User: The target is a bacterial HIT domain-containing protein.

Target sequence: MGHPRIQWPMTDPDHPGSPDDVAPRDEQPTRIARPYCVFCNIVARKEPANIIYEDDDVIVIQNILRWVPVMLLAMPKDHRTQLESWADMGHLARVASEVGRQLCPGGFRLVSNFGYDAMQSQEHAHVHILGGTFLGHYVG

Starting minibinder: MKNLSRFERRKKIADVLNEMNELFKKLGIDERIELVEQVKEKVLKLADEYPEFVKYARLLEKSIEYLKRLKREGRADEVNPYSIFMNMSI

Predicted complex (target, then binder):
Amino acid sequence: MGHPRIQWPMTDPDHPGSPDDVAPRDEQPTRIARPYCVFCNIVARKEPANIIYEDDDVIVIQNILRWVPVMLLAMPKDHRTQLESWADMGHLARVASEVGRQLCPGGFRLVSNFGYDAMQSQEHAHVHILGGTFLGHYVG
Amino acid sequence: MKNLSRFERRKKIADVLNEMNELFKKLGIDERIELVEQVKEKVLKLADEYPEFVKYARLLEKSIEYLKRLKREGRADEVNPYSIFMNMSI
Repeated sequence: MGHPRIQWPMTDPDHPGSPDDVAPRDEQPTRIARPYCVFCNIVARKEPANIIYEDDDVIVIQNILRWVPVMLLAMPKDHRTQLESWADMGHLARVASEVGRQLCPGGFRLVSNFGYDAMQSQEHAHVHILGGTFLGHYVG
Repeated sequence: MKNLSRFERRKKIADVLNEMNELFKKLGIDERIELVEQVKEKVLKLADEYPEFVKYARLLEKSIEYLKRLKREGRADEVNPYSIFMNMSI
């Protein structure tokens, strides 16, 4: 199920559509790049995705898993590890929480997983946005 | 399975996992363990051709270990069918 594009507030005094959160662009695209990353390919439009929100630094896409009614992935456009992204989360966190607020009036869960024991499945940093139904306990 | 695009590969594994999730919600603990074992084997077959999927088989194996532990401890009712696999991103 695709979600409509999010109507975004026009200004954030701390991050006004901010290039400060953007890692430098790839400077050497013709050399051996990093291993395959689905999120980098989606940002580069080399793979399709249903894009819910996008600005200069951040993209939010629909997860192709459909386990809850709202199941989205918010991520920096630059390939950063989860720890690198969390060192400067202001804009990504604001985007993810606003998308969650608009799509999930009953509430939502934001999840970032760090490492294999947390079931992290993609090295490119991302935040899950989950909602649209009662979510129950997160861990047992 | 020949010459699938990367999106077609991701859709193949997503379809398996989405079906698993729908069935999982309706099952008791023994059937859940068996279901996830079967899905892990399907994912391993996909991983034979598309090695990028090995990580999903490993995550399913961890989920099986978790479910078996909860069963042994009499805690099967603690499984939240909406969240046990939410952490996968494809």

Advisor: All structures and changes in binding discussed here come from computation, not from measurement.

User: What does S89Q do to the binder?

Advisor: It is disfavored by the calculation. S89, in the binder's C-terminal loop, hydrogen-bonds to the target's S121, Q122 and H126, whereas glutamine finds no lasting partner. The longer side chain probably cannot fit where serine makes its short-range bonds. The starting design remains the incumbent, the best so far.

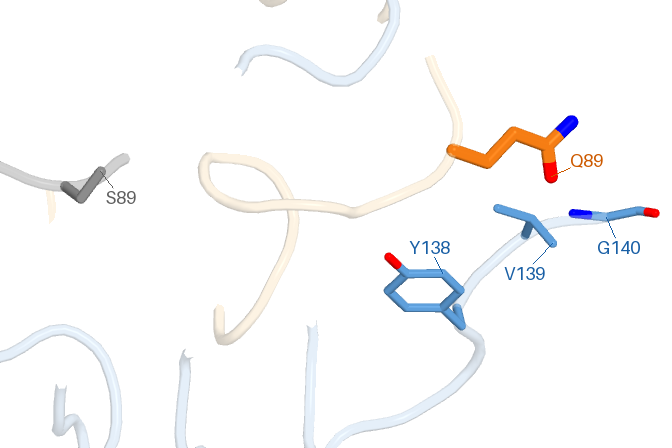
S89Q near target Y138, V139 and G140, with the old binder laid onto the new pose, the old side chain gray, the new one orange and target residues blue. Throughout, dashed lines are the polar contacts of just the one model drawn; the text follows the consensus of the predictions, so the two can differ.

User: And K40R, in helix 2?

Advisor: The prediction is essentially unchanged. Neither lysine nor arginine keeps up any contact with the target here, so exchanging one positive side chain for another has little to act on. The incumbent stays.

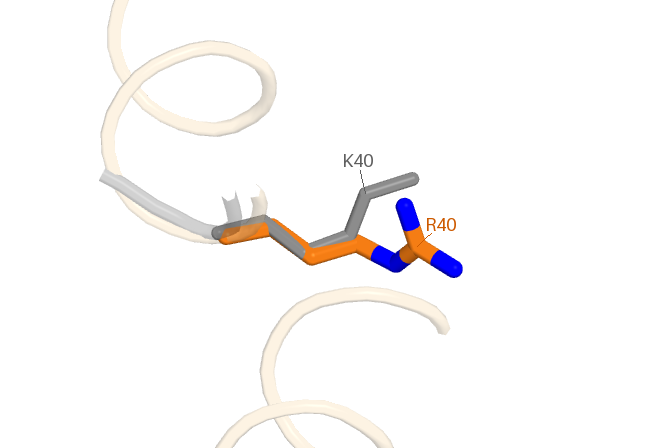
K40R, with no target residue close enough to be drawn.

User: How does R58L+S63L fare?

Advisor: The pair is predicted to be tolerated, without a gain. In helix 3, R58 lies against the target's Y116, which leucine only grazes. S63 brushes the target's M119, and L63 has no persistent contact. Both positions seem peripheral, and neither mutation is kept.

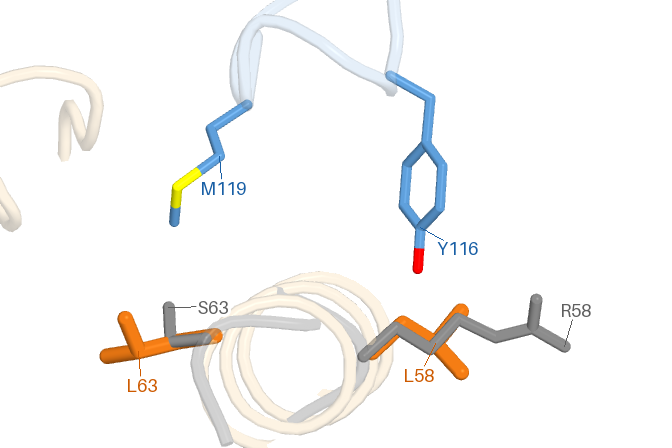
R58L+S63L beside target Y116 and M119.

User: What about L59F, in the same helix?

Advisor: This variant comes out ahead in the prediction. Leucine contacts the target's Y116 and M119; phenylalanine keeps both and extends to Q120 and S121. Its broad, flat ring plausibly covers this stretch of the surface more completely. The binder's N87 also gains a backbone hydrogen bond to target H128, while losing touch with M119. L59F becomes the incumbent.

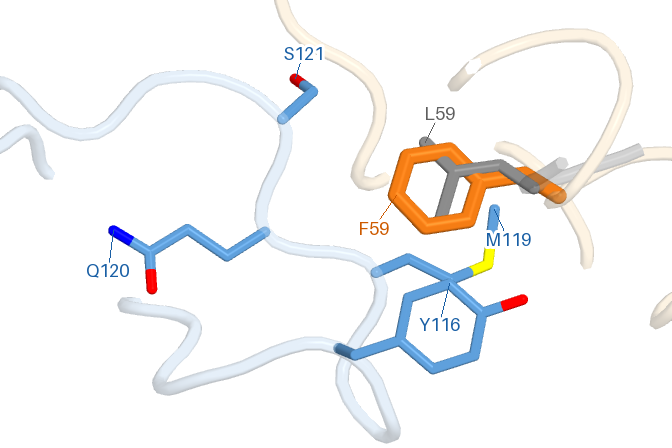
L59F with target Y116, M119, Q120 and S121.

User: What happens with S89V?

Advisor: It finishes level with the incumbent. Valine has no hydroxyl, so serine's side-chain hydrogen bonds to the target's S121 and H126 disappear. It keeps the backbone bond to S121 and nestles against target F39, L73 and Q122. Added nonpolar contact may offset the lost bonds. Serine stays.

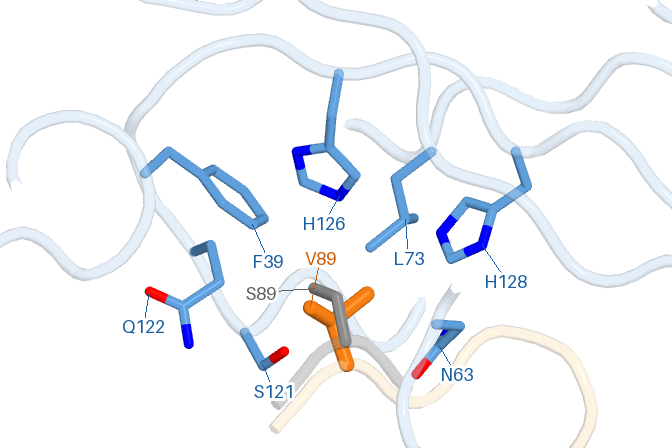
S89V among target F39, L73, S121, Q122 and H126.

User: And F59M+S89F?

Advisor: The modelled interface deteriorates. M59 retains the target's M119 and S121 but lets go of Y116 and Q120. F89 reaches a largely hydrophobic patch including target V38, F39, I61 and L73, yet makes none of serine's hydrogen bonds. Either loss could be responsible, and the pair is dropped.

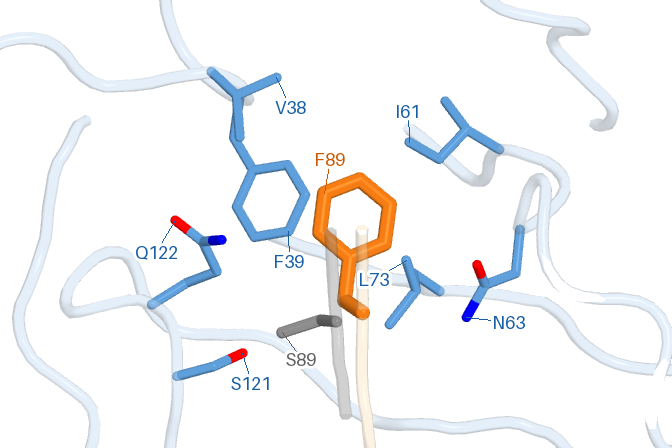
S89F among target V38, F39, I61, N63, L73 and Q122.

User: What comes of N21H+M86A?

Advisor: The variant is superior by the score. In helix 1, histidine rests against the target's W67, as asparagine does. In the C-terminal loop, alanine gives up methionine's contact with target L130 and only skims H128. The binder's L17 gains a backbone hydrogen bond to W67, while N87 and M88 each lose some contact. These shifts do not clearly explain the gain, and neither mutation can be credited alone. Both enter the incumbent.

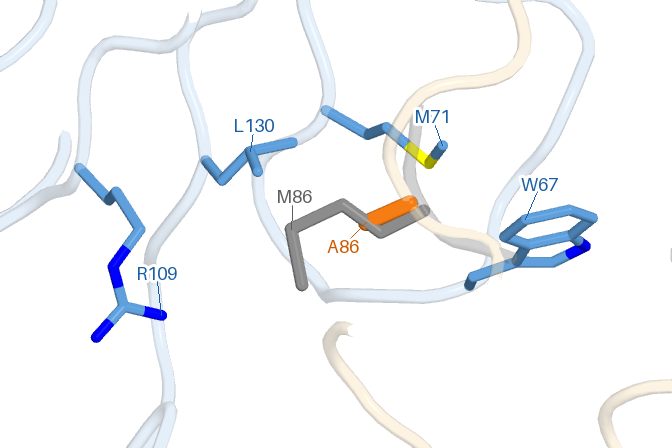
M86A near target W67, M71, R109 and L130.

User: What is the effect of R10E?

Advisor: It is predicted to be severely damaging. R10, in helix 1, forms a salt bridge with the target's E47 and leans on V38. Glutamate does neither, making only faint contact with target I64. The likely cause is that a long, positive side chain gives way to a shorter one that E47 would repel. Arginine is retained.

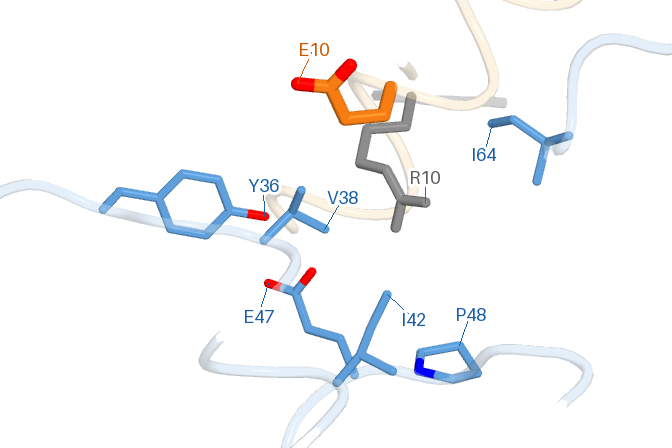
R10E with target V38, E47, P48 and I64.

User: How about F7Y+S83A?

Advisor: The calculation hardly distinguishes it from the incumbent. Tyrosine in helix 1 sits against the target's P48 and I64, just as phenylalanine does. Alanine in the loop stays against target Y138 but loses serine's hydrogen bond to that residue's backbone, which suggests the bond is dispensable. Neither is adopted.

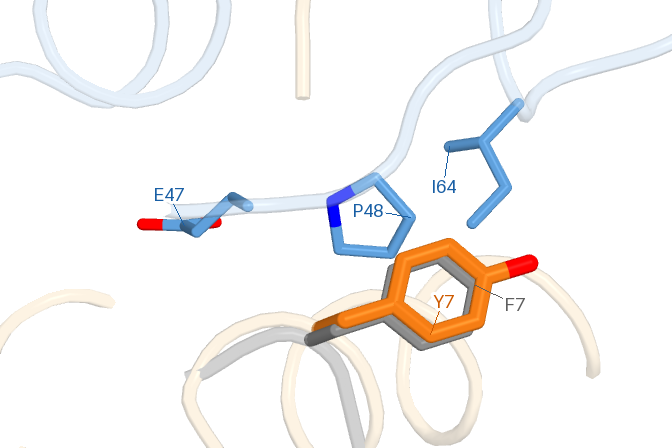
F7Y against target E47, P48 and I64.

User: And R75K+S89T?

Advisor: The modelled interface holds steady. Loop position 75 stays clear of the target with either side chain. Threonine at 89 has a hydroxyl that bonds to the target's H126 and H128, plus valine-like contact with F39 and L73. Serine, valine and threonine therefore all appear to fit, and the incumbent is unchanged.

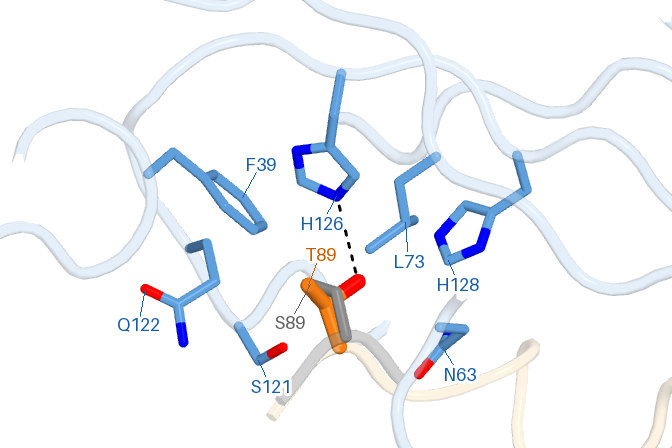
S89T among target F39, L73, Q122, H126 and H128.

User: What does R10W+N87M give?

Advisor: It comes out far behind in the prediction. Tryptophan loses the salt bridge to the target's E47 and the contact with V38. M87 meets target V111 and Y138 and makes a backbone hydrogen bond to N113, more than the now loosely engaged N87 offers. Given R10E, losing arginine is the likelier cause, although methionine's own effect is unresolved. The variant is discarded.

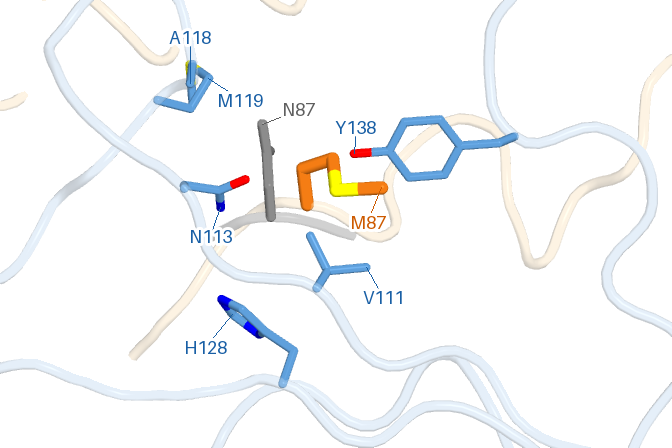
N87M near target V111, N113, H128 and Y138.

User: What about F59V?

Advisor: The calculation strongly disfavors it. Of the target surface that F59 covers, valine reaches only M119, leaving Y116, Q120 and S121. Hydrophobicity alone is evidently insufficient: valine is short, and its branching close to the backbone also suits a helix less well. F59 stays.

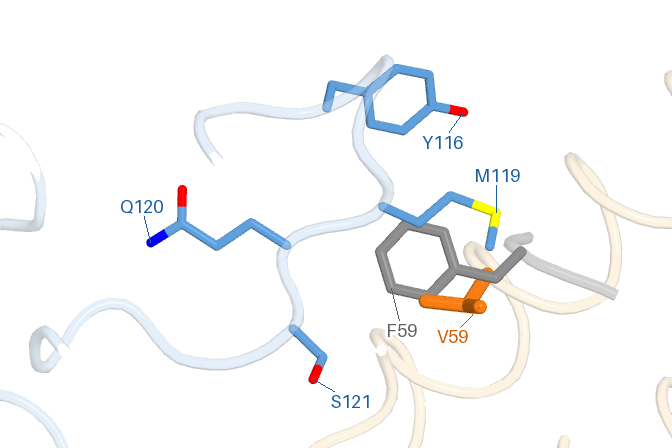
F59V with target Y116, M119, Q120 and S121.

User: How does R6I+F59N+K62N compare?

Advisor: It is greatly inferior by the score. I6, in helix 1, keeps arginine's contact with the target's Y36 but loses E47. N59 touches only target M119, and position 62 in helix 3 remains at the fringe of Y116. The resemblance to F59V points to the missing ring, though the other mutations may contribute. None is carried forward.

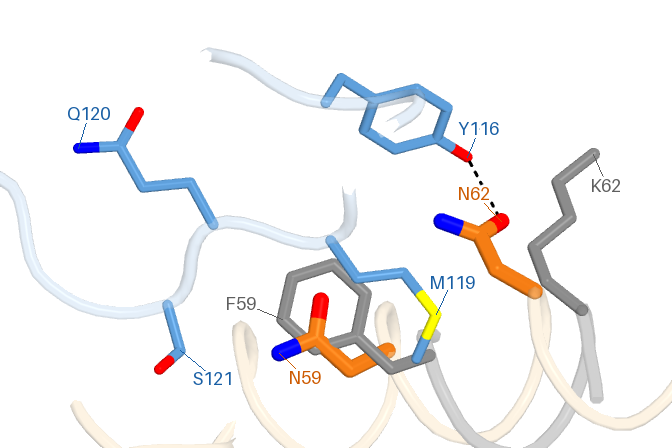
F59N+K62N beside target Y116, M119, Q120 and S121.

User: And H21F?

Advisor: It is predicted to be neutral. Phenylalanine lies against the target's W67 as histidine does, while the binder's L17 loses its backbone bond to W67 and M88 loses contact with it. A more hydrophobic ring brings no apparent net benefit, so H21 remains.

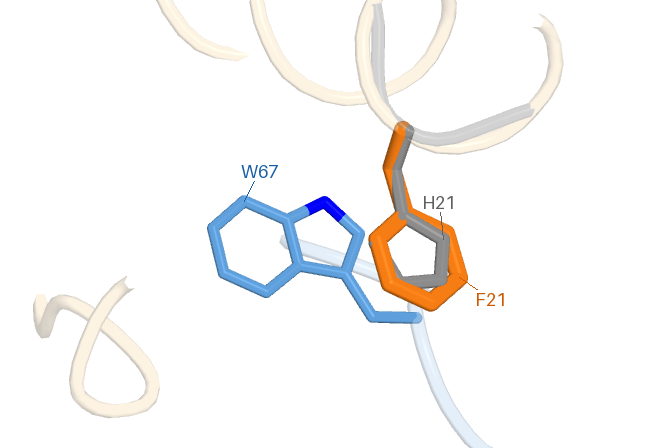
H21F beside target W67.

User: What happens with K11R+N18D, both in helix 1?

Advisor: The prediction scarcely moves. Arginine takes over lysine's contact with the target's I64. Aspartate still touches target L65 and hydrogen-bonds to W67 and the backbone of R66. It loses the bond to the I64 backbone, presumably because it lacks asparagine's amide to donate one. The incumbent stands.

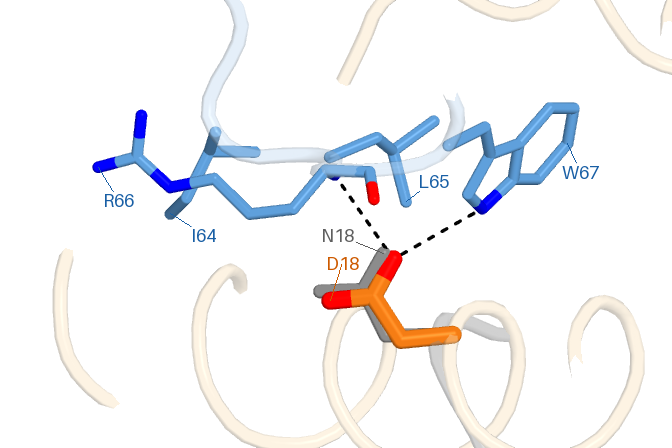
N18D with target I64, L65, R66 and W67.

User: What does F59L do in this background?

Advisor: The modelled interface deteriorates. Leucine contacts the target's M119 and S121 but misses Y116 and Q120. This reversal agrees with the earlier L59F result, and the loss is milder than with valine, consistent with side-chain reach mattering here. Phenylalanine is kept.

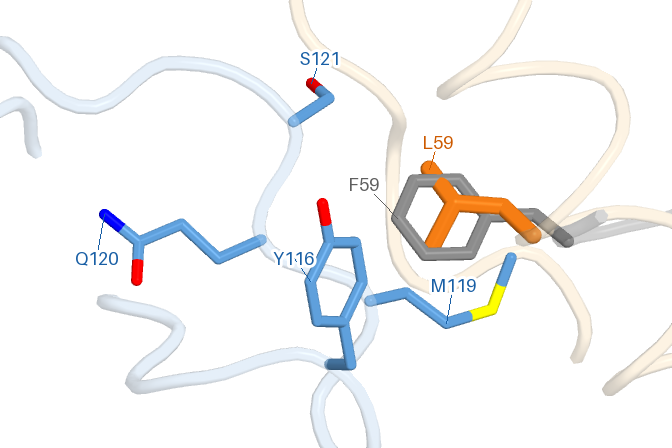
F59L with target Y116, M119, Q120 and S121.

User: And R6Y+R10N?

Advisor: This pair is heavily disfavored by the calculation. Y6 preserves the contacts with the target's Y36 and E47 and adds V38, but N10 forms no salt bridge and merely brushes target I64. Acidic, aromatic and neutral polar replacements for R10 all accompany large losses, which suggests that arginine itself is valuable, beyond simply avoiding repulsion. The incumbent keeps both arginines.

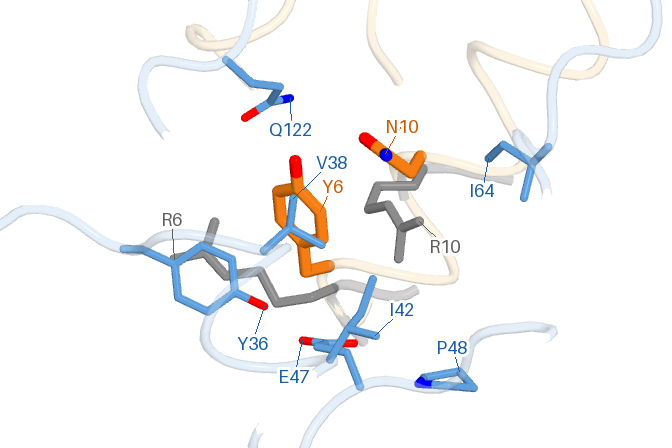
R6Y+R10N near target Y36, V38, E47 and I64.

User: How does Y56H+N87D turn out?

Advisor: It falls behind in the prediction. Y56, in helix 3, rests on the target's S121 and hydrogen-bonds to Q122, and the shorter histidine hardly reaches either. D87 gains contact and a hydrogen bond with target N113, though placing a charge there may carry a cost in lost hydration. The two effects cannot be separated, and neither mutation is kept.

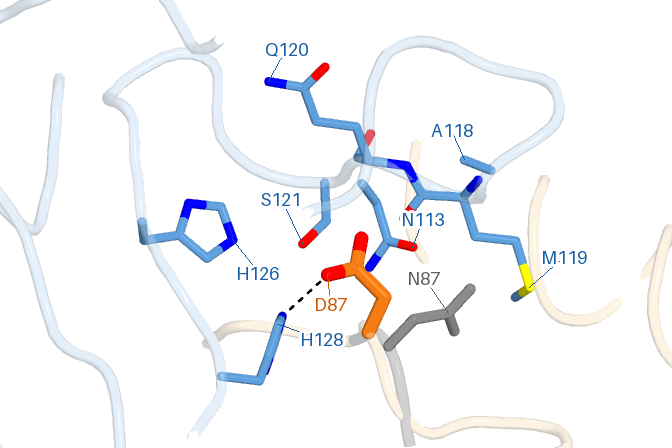
N87D near target N113, M119, H126 and H128.

User: What about H21G+S63T+N87T?

Advisor: The combination is predicted to be advantageous. Where N87 only skims the target's H128 and Y138, threonine fits against V111 and H128, makes backbone hydrogen bonds to N113 and H128, and bonds to N113 through its side chain. Its methyl and hydroxyl groups plausibly suit this mixed surface.

G21 gives up most contact with target W67, and T63, like serine, only grazes M119. Nearby, the binder's K25 gains a hydrogen bond to the W67 backbone, while N18 loses its bond to W67. T87 is the most visible explanation, but no variant isolates it. All three mutations enter the incumbent.

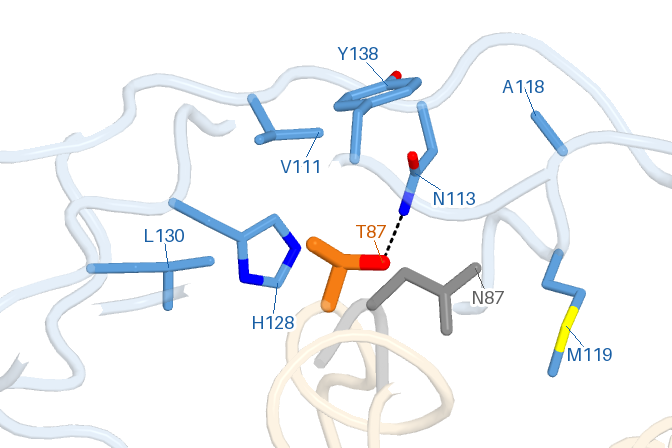
N87T among target V111, N113, H128 and L130.

User: Which design is best overall?

Advisor: The one carrying N21G+L59F+S63T+M86A+N87T. It is far ahead of the start in the prediction, and its interface is modelled with confidence.

Final sequence: MKNLSRFERRKKIADVLNEMGELFKKLGIDERIELVEQVKEKVLKLADEYPEFVKYARFLEKTIEYLKRLKREGRADEVNPYSIFATMSI

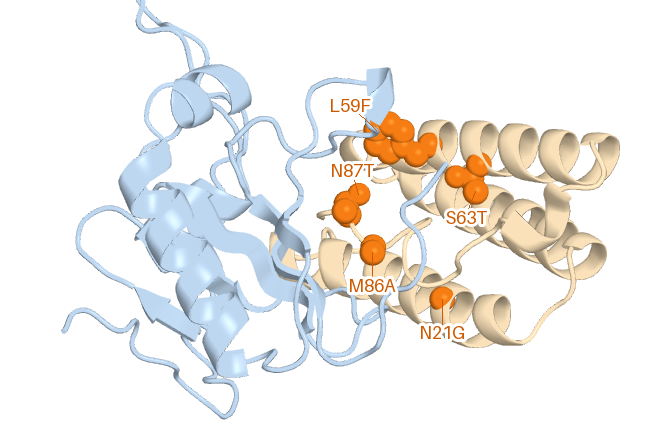
The final complex, with the target pale blue, the binder pale orange and the side chains that differ from the start as orange spheres.

User: What does this target want from a binder?

Advisor: The predictions most clearly favor arginine at binder position 10, pairing with target E47 and lying against V38, and phenylalanine at 59, spanning target Y116 and M119 through S121. Replacing that arginine or shrinking that ring is to be avoided. Tyrosine at 56, reaching target Q122, also looks worth keeping, though the evidence comes from a double mutation.

In the binder's C-terminal loop, the calculations favor compact side chains. Position 89, near target L73, S121 and H126, accepts serine, valine or threonine, whereas variants with glutamine or phenylalanine fall behind. Threonine at 87, beside target V111, N113 and H128, and alanine at 86 both belong to favored combinations, without individual proof.

Binder helix 1 also follows the target's I64 to W67 loop through A14, L17 and N18. Here the predictions allow some latitude: aspartate is tolerated at 18, and position 21 appears not to need a ring against W67. Conservative swaps at binder positions 40 and 75, away from the target, offer no predicted gain.